Interviewer: The target is a phage tail assembly protein, with this sequence: MSEVKNEAVEQAAVQAEESKMKLSKVYDFEGAKVSEIDFSGLENLTANDMIKANKVLNTSGNVTVLPETNLEYTLVIAASATDYPIEFYKQLAPRDAIKVKNRVTSFFFGEE

The starting minibinder is: SKEENKELLKEVLRLIKQLDPETQKLFKQALIELMQDMAANGGDEEAYEKFYRIYLKAIRARAKEMIAQQ

In silico complex, binder last:
Amino acid sequence: MSEVKNEAVEQAAVQAEESKMKLSKVYDFEGAKVSEIDFSGLENLTANDMIKANKVLNTSGNVTVLPETNLEYTLVIAASATDYPIEFYKQLAPRDAIKVKNRVTSFFFGEE
Amino acid sequence: SKEENKELLKEVLRLIKQLDPETQKLFKQALIELMQDMAANGGDEEAYEKFYRIYLKAIRARAKEMIAQQ
């Protein structure tokens, strides 16, 4: 009983750590220093969030067979899943923007 | 492994050829974007190989789905 409860607490702590993604540098956004992003909100993503991201992609004129691997789509998803707006994600250095893309894509496909 | 990814890419290319030319073009664009993103990453070889495999599996799954819809 206590071992199961301890494992659940430890697993929740591991999940919380895995939900956080470190950035390659510290960003200044709206007066705050940002060096990591908490993606735990991806678990609460809805179909409506995906529809909105698709509309953004369509407005940009991007045609793709896999929106979930597209940079703009995944940055919009990231904005929907976190407390940061799309303007923050669009200002990321290329390496960090790709990290966000890869993190979101991995959530959708969740495979090795 | 690099060998497993090479076989996966071959399978992906074989699947894509079963689709209409316009759809093949879109899949080829997705593959090109994957290669460009990975080259621009400039990062960890191990992380690169992991994400490459995830993306190839995603492309394969989408191609199979579209073939089934023909």
């Amino acid at each position: 009983m206590s071992e199961v409860k301890n494992e659940a607490v430890e697993q929740a702590a591991v999940q919380a750590e895995e939900s956080k993604m470190k950035l390659s540098k510290v960003y200044d956004f709206e007066g705050a220093k940002v060096s990591e992003i908490d993606f735990s909100g991806l678990e609460n993503l809805t179909a409506n969030d995906m529809i909105k991201a698709n509309k953004v992609l369509n407005t940009s004129g991007n045609v793709t067979v896999l929106p979930e691997t597209n940079l703009e789509y995944t940055l919009v998803i990231a904005a929907s899943a976190t407390d940061y707006p799309i303007e923050f994600y669009k200002q990321l250095a290329p390496r960090d923007a790709i990290k966000v893309k890869n993190r979101v894509t991995s959530f959708f496909f969740g495979e090795e | 492994s690099k060998e497993e990814n090479k076989e996966l890419l071959k399978e992906v290319l074989r699947l894509i050829k079963q689709l209409d030319p316009e759809t093949q073009k879109l899949f080829k664009q997705a593959l090109i974007e994957l290669m460009q993103d990975m080259a621009a990453n400039g990062g960890d070889e191990e992380a690169y190989e992991k994400f490459y495999r995830i993306y190839l599996k995603a492309i394969r799954a989408r191609a199979k789905e579209m073939i089934a819809q023909q």

Designer: All structures and binding effects discussed here are computed, not measured.

Interviewer: What do the binder swaps I54A and R62H do?

Designer: They are predicted to weaken binding, so the starting design remains the parent sequence. Both shorten side chains in helix 3, but neither design can be placed reliably on the target, so contacts offer no explanation.

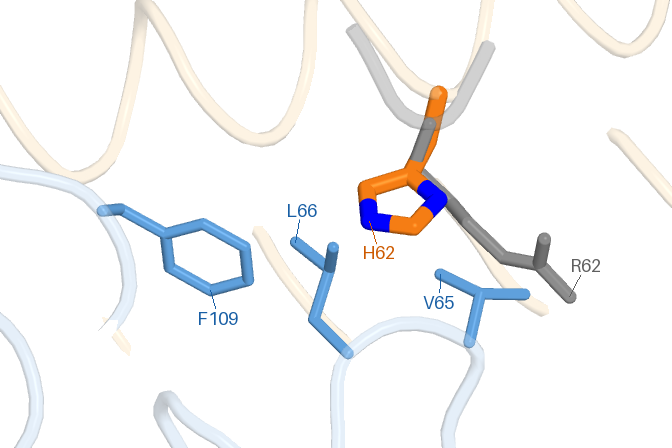
R62H is shown with target V65, L66 and F109, with the old side chain gray, the new one orange and target residues blue. Only one of the repeated predictions is pictured each time, with dashes for its possible hydrogen bonds; the description keeps to bonds found in a majority of the models.

Interviewer: What about A30Q, A40I and F51M?

Designer: That variant is expected to enhance affinity and becomes the parent sequence. A defined interface now appears. In binder helix 2, Q30 hydrogen-bonds to target T64 and T69, and I40 rests against target P94 and I98. In helix 3, M51 packs against target N102 and T105. An amide suits threonine hydroxyls, isoleucine suits a nonpolar patch, and methionine can bend where phenylalanine cannot, though no single swap can take the credit.

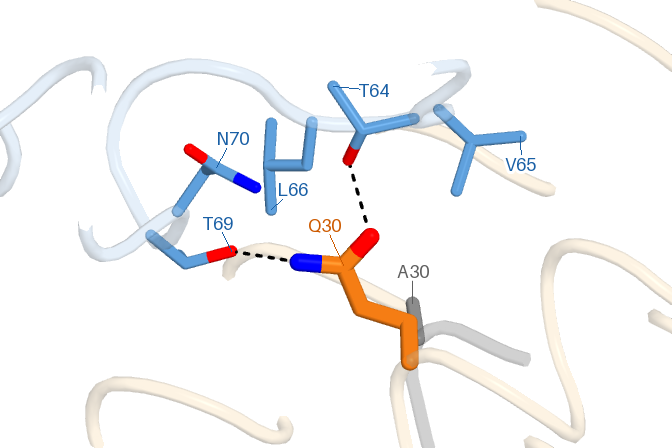
A30Q is shown with target T64, V65, L66, T69 and N70.

Interviewer: How do K2R and V12I fare?

Designer: They score above the parent sequence and are kept. Neither helix 1 position has a lasting target contact before or after, and binder I40 loses its packing against target P94, so the contacts don't explain the gain.

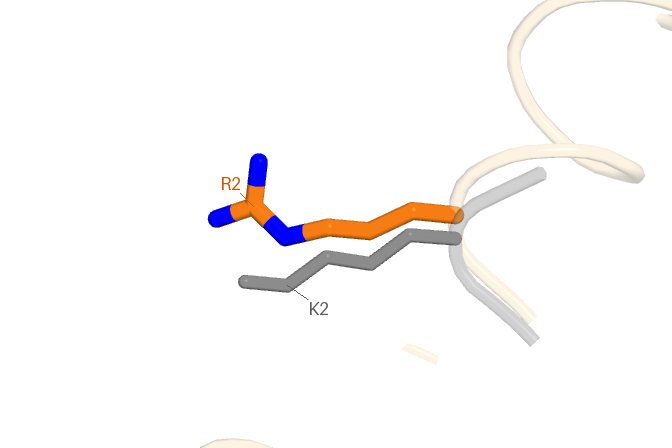
K2R is shown, with no target residue close enough to draw.

Interviewer: And Q30Y with I40D?

Designer: Predicted binding is far weaker, and both are dropped. The binder no longer has a reliable placement. Tyrosine may be too bulky where glutamine bonds to target T64 and T69, while aspartate would put a charge against nonpolar target I98. Either could be responsible.

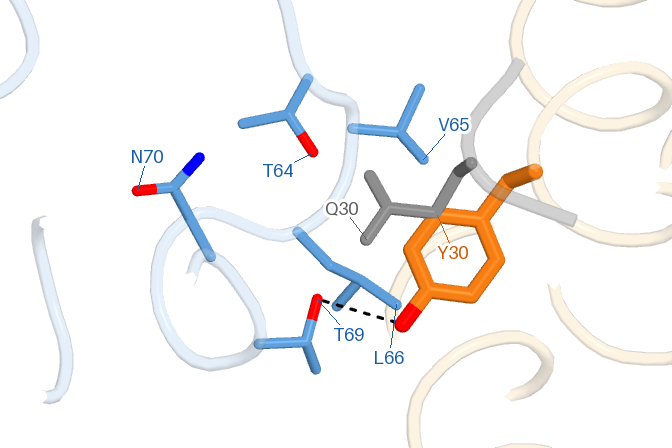
Q30Y appears beside target T64, V65, L66, T69 and N70.

Interviewer: What happens with N41A and Y55V?

Designer: The pair is expected to reduce affinity, so the parent sequence stands. Binder Y55, in helix 3, packs against target T69, N102 and T105 and hydrogen-bonds to K101 and N102. Valine, short and lacking a hydroxyl, keeps only the T69 contact, which probably explains the loss. Binder position 41 only grazes the target either way, and I40 regains target P94.

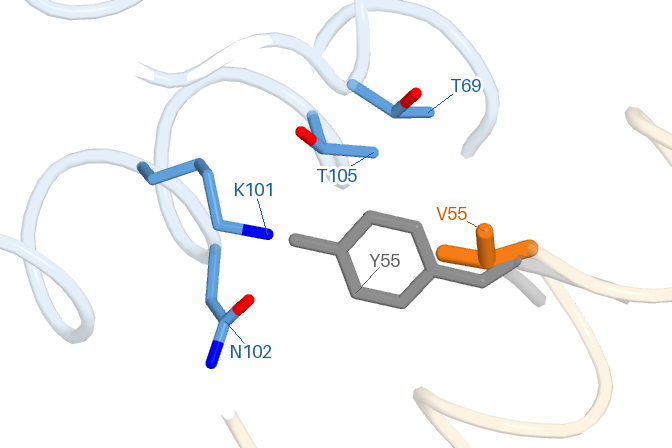
Y55V is shown with target T69, K101, N102 and T105.

Interviewer: Suppose Y55V comes with Q30N.

Designer: That scores far below the parent sequence and is discarded. No dependable binding arrangement remains. Asparagine keeps glutamine's amide but is one carbon shorter, so it may fail to reach target T64 and T69 just as the tyrosine's contacts are also removed.

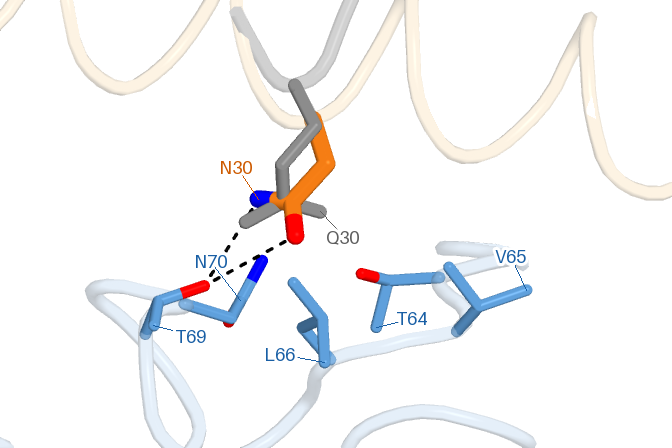
Q30N is drawn with target T64, V65, L66, T69 and N70.

Interviewer: What do K10A and G42N bring?

Designer: They are predicted to strengthen binding, and both carry forward. Position 10 in helix 1 and position 42 in the loop after helix 2 make no persistent target contact in either form, leaving the gain unexplained.

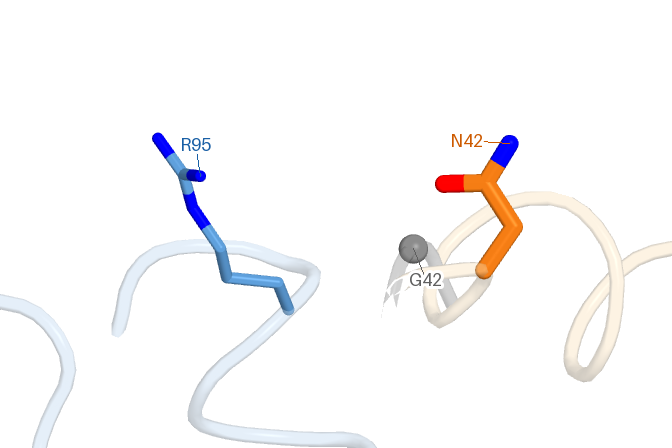
G42N is shown near target R95.

Interviewer: How about N41A with G43E?

Designer: This variant is predicted to bind more tightly and becomes the parent sequence. At the end of helix 2, A41 packs against target I98, as N41 does by this stage. Loop residue E43 brushes target K99, where glycine has no steady contact, and binder M51 gains target S106. Alanine favors helices and glutamate complements lysine's charge, so either may help.

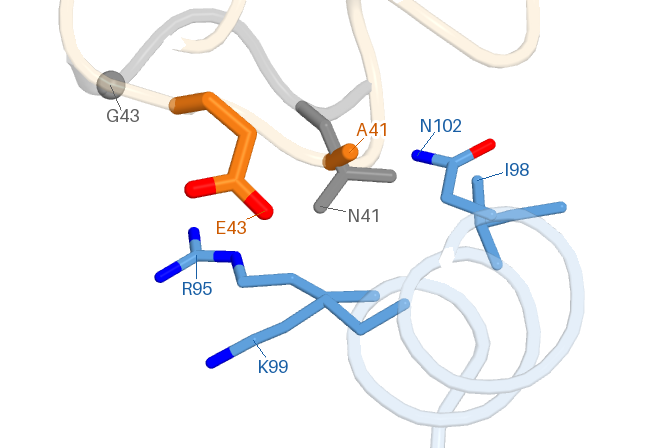
N41A and G43E appear with target R95, I98, K99 and N102.

Interviewer: What comes of M35K, A39E and Q69A?

Designer: Together they are expected to enhance affinity, so all three stay. Positions 35 and 39 in helix 2 and 69 in helix 3 don't steadily engage the target, before or after. Charged side chains generally suit exposed helix surfaces, but the contacts supply no reason.

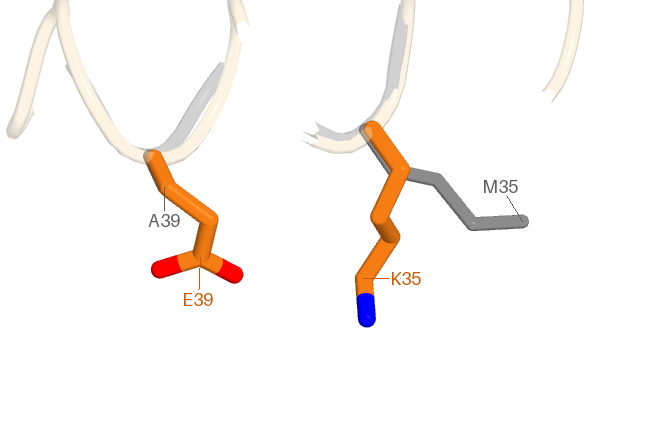
M35K and A39E are shown, with no target residue within drawing range.

Interviewer: And I54A with A58S?

Designer: They are predicted to weaken binding sharply and are left out. In the parent sequence, helix 3 residues I54 and A58 both lie against target F109, and I54 also meets target E111. The variant has no trustworthy placement. Shrinking one side chain and making the other polar plausibly spoils the nonpolar cover over that ring.

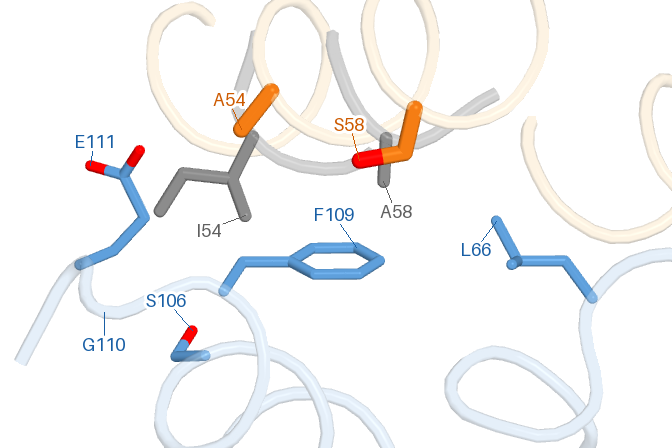
I54A and A58S are shown with target L66, S106, F109, G110 and E111.

Interviewer: Where do E3K, R53S and Y55V land?

Designer: They score below the parent sequence, which is retained. Binder positions 3 and 53 have no stable target contacts either way. V55 again holds only target T69, and that loss of packing and hydrogen bonds is the likeliest cause, although binder I54 gains target G110.

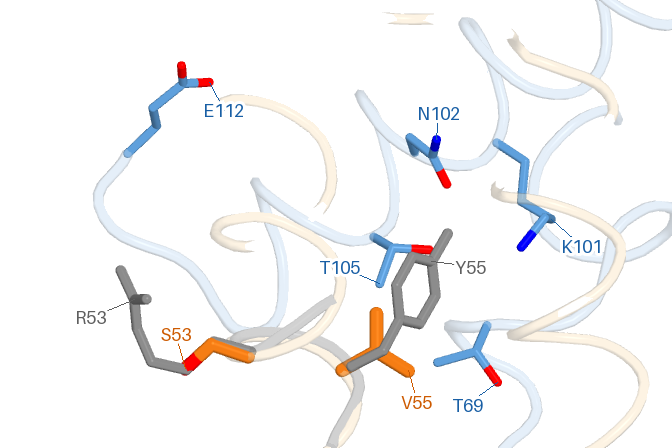
Y55V and R53S appear with target T69, K101, N102, T105 and E112.

Interviewer: What about A41T, M51Q and R62L?

Designer: Expected affinity falls steeply, so none is kept. T41 still meets target I98. Q51 hydrogen-bonds to target S106 and the N102 backbone and still packs against N102, but loses methionine's packing with T105 and S106. In helix 3, L62 touches target V65 and L66, whereas R62 packs against L66 and hydrogen-bonds to the V65 backbone. Burying a polar amide or losing that backbone bond could each be costly.

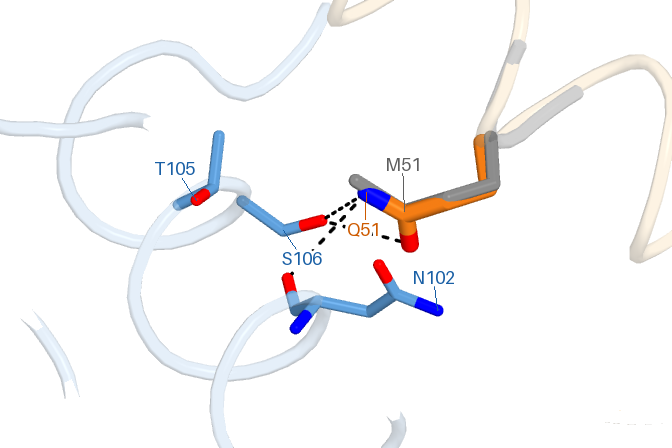
M51Q is shown with target N102, T105 and S106.

Interviewer: How does a variant with A10K, Q36R and Y55L do?

Designer: It is predicted to bind more weakly and is set aside. Binder positions 10 and 36 form no lasting target contacts. L55 packs against target T69 and T105 but loses N102 and the hydrogen bonds, and binder I54 loses target E111. Nonpolar bulk alone seems an incomplete substitute for tyrosine.

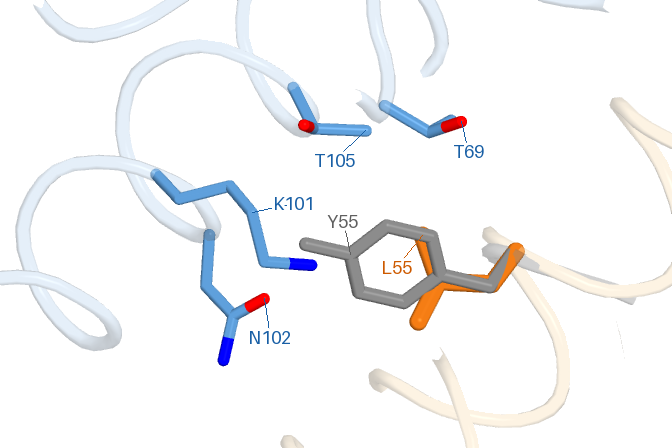
Y55L is drawn with target T69, K101, N102 and T105.

Interviewer: And L26W, F27M and D37Q?

Designer: Predicted binding is about unchanged, so the parent sequence stays. Within helix 2, W26 adds target T64 to leucine's contacts with V63 and V65, while M27 only skims target V65, where phenylalanine packs. Q37 keeps target I98 but trades aspartate's packing and salt bridge with target K101 for a hydrogen bond. These positions may be tolerant, or gains and losses may cancel.

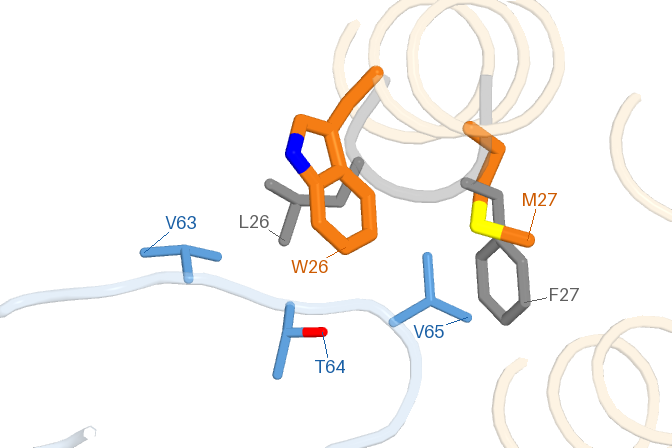
L26W and F27M appear with target V63, T64 and V65.

Interviewer: What follows from M51Y and Y55L?

Designer: The pair is expected to reduce affinity greatly and is rejected. Y51 keeps target N102 and S106 but loses T105, while L55 touches only T105. New packing by binder E43 against target K99, and by binder I54 against target S106 and G110, doesn't compensate. A rigid ring may fit methionine's space poorly, compounding the loss of Y55.

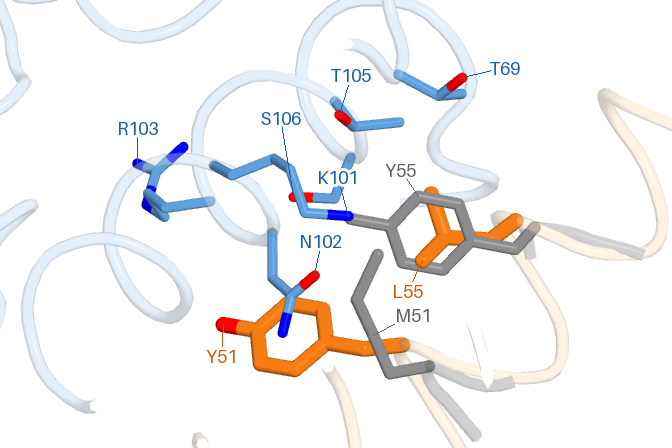
Y55L and M51Y are shown with target T69, K101, N102, R103, T105 and S106.

Interviewer: How about F27I with Y55V?

Designer: That scores below the parent sequence and isn't adopted. I27 preserves packing against target V65, while V55 retains only target T69, again the probable cost. Binder Q30 adds packing with target T64 and a bond to the V65 backbone, and binder I54 exchanges target E111 for G110.

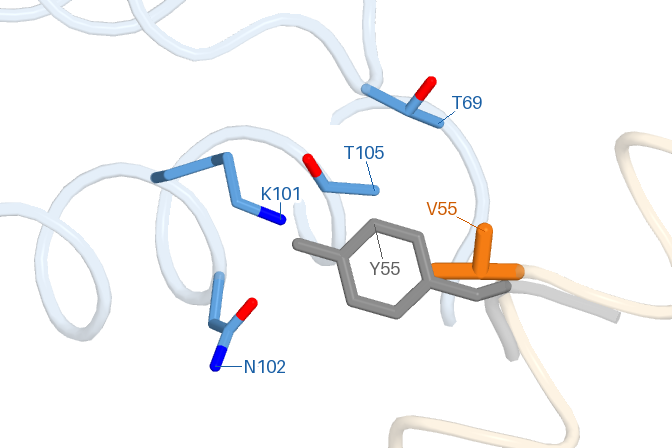
Y55V appears beside target T69, K101, N102 and T105.

Interviewer: And K6E with Y55V?

Designer: These swaps are predicted to weaken binding, so neither carries forward. Position 6 in helix 1 has no steady target partner with either charge. V55 merely grazes target T69 and T105, and binder I54 loses target E111. The missing tyrosine is the likely cause.

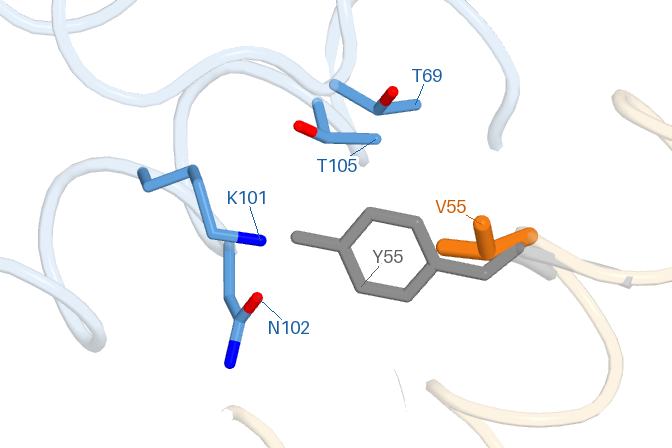
Y55V is drawn among target T69, K101, N102 and T105.

Interviewer: Which design comes out best overall?

Designer: The one carrying K2R, K10A, V12I, A30Q, M35K, A39E, A40I, N41A, G42N, G43E, F51M and Q69A. It is predicted to bind far more tightly than the start, with a confidently modelled interface. Its sequence is: SREENKELLAEILRLIKQLDPETQKLFKQQLIELKQDMEIANEDEEAYEKMYRIYLKAIRARAKEMIAAQ

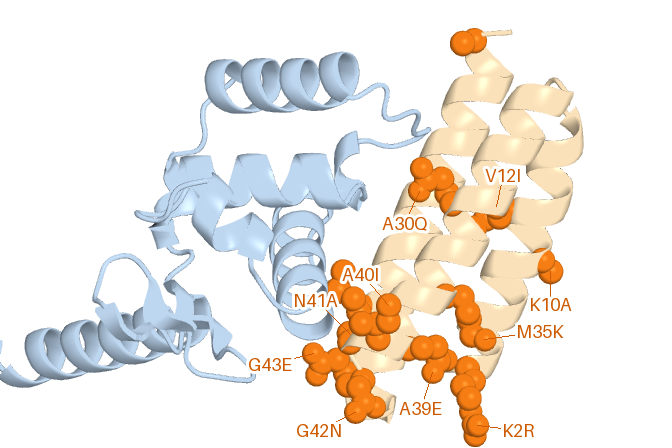
The final complex shows the target in pale blue and the binder in pale orange, with side chains that differ from the start as orange spheres.

Interviewer: So what does this target want from a binder?

Designer: The predictions favor an interface carried by helices 2 and 3. Helix 2 offers nonpolar side chains at 26 and 27 for the target's V63 and V65 patch, and at 40 and 41 for its P94 and I98 patch. Between them, binder Q30 hydrogen-bonds to target T64, and binder D37 forms a possibly replaceable salt bridge with target K101.

On helix 3, they favor flexible M51 against target N102, T105 and S106, nonpolar I54 and A58 over target F109, and R62 bonding to the target's V65 backbone, while binder K50 lies against target E111. Position 55 appears to need tyrosine's combination of packing and hydrogen bonding: every variant with valine or leucine there scores lower, though each includes other swaps.

The predictions also argue against tyrosine or asparagine at 30, aspartate at 40, glutamine or tyrosine at 51, and shrinking 54 while making 58 polar. Those warnings come from combined swaps, so each residue's share remains an inference.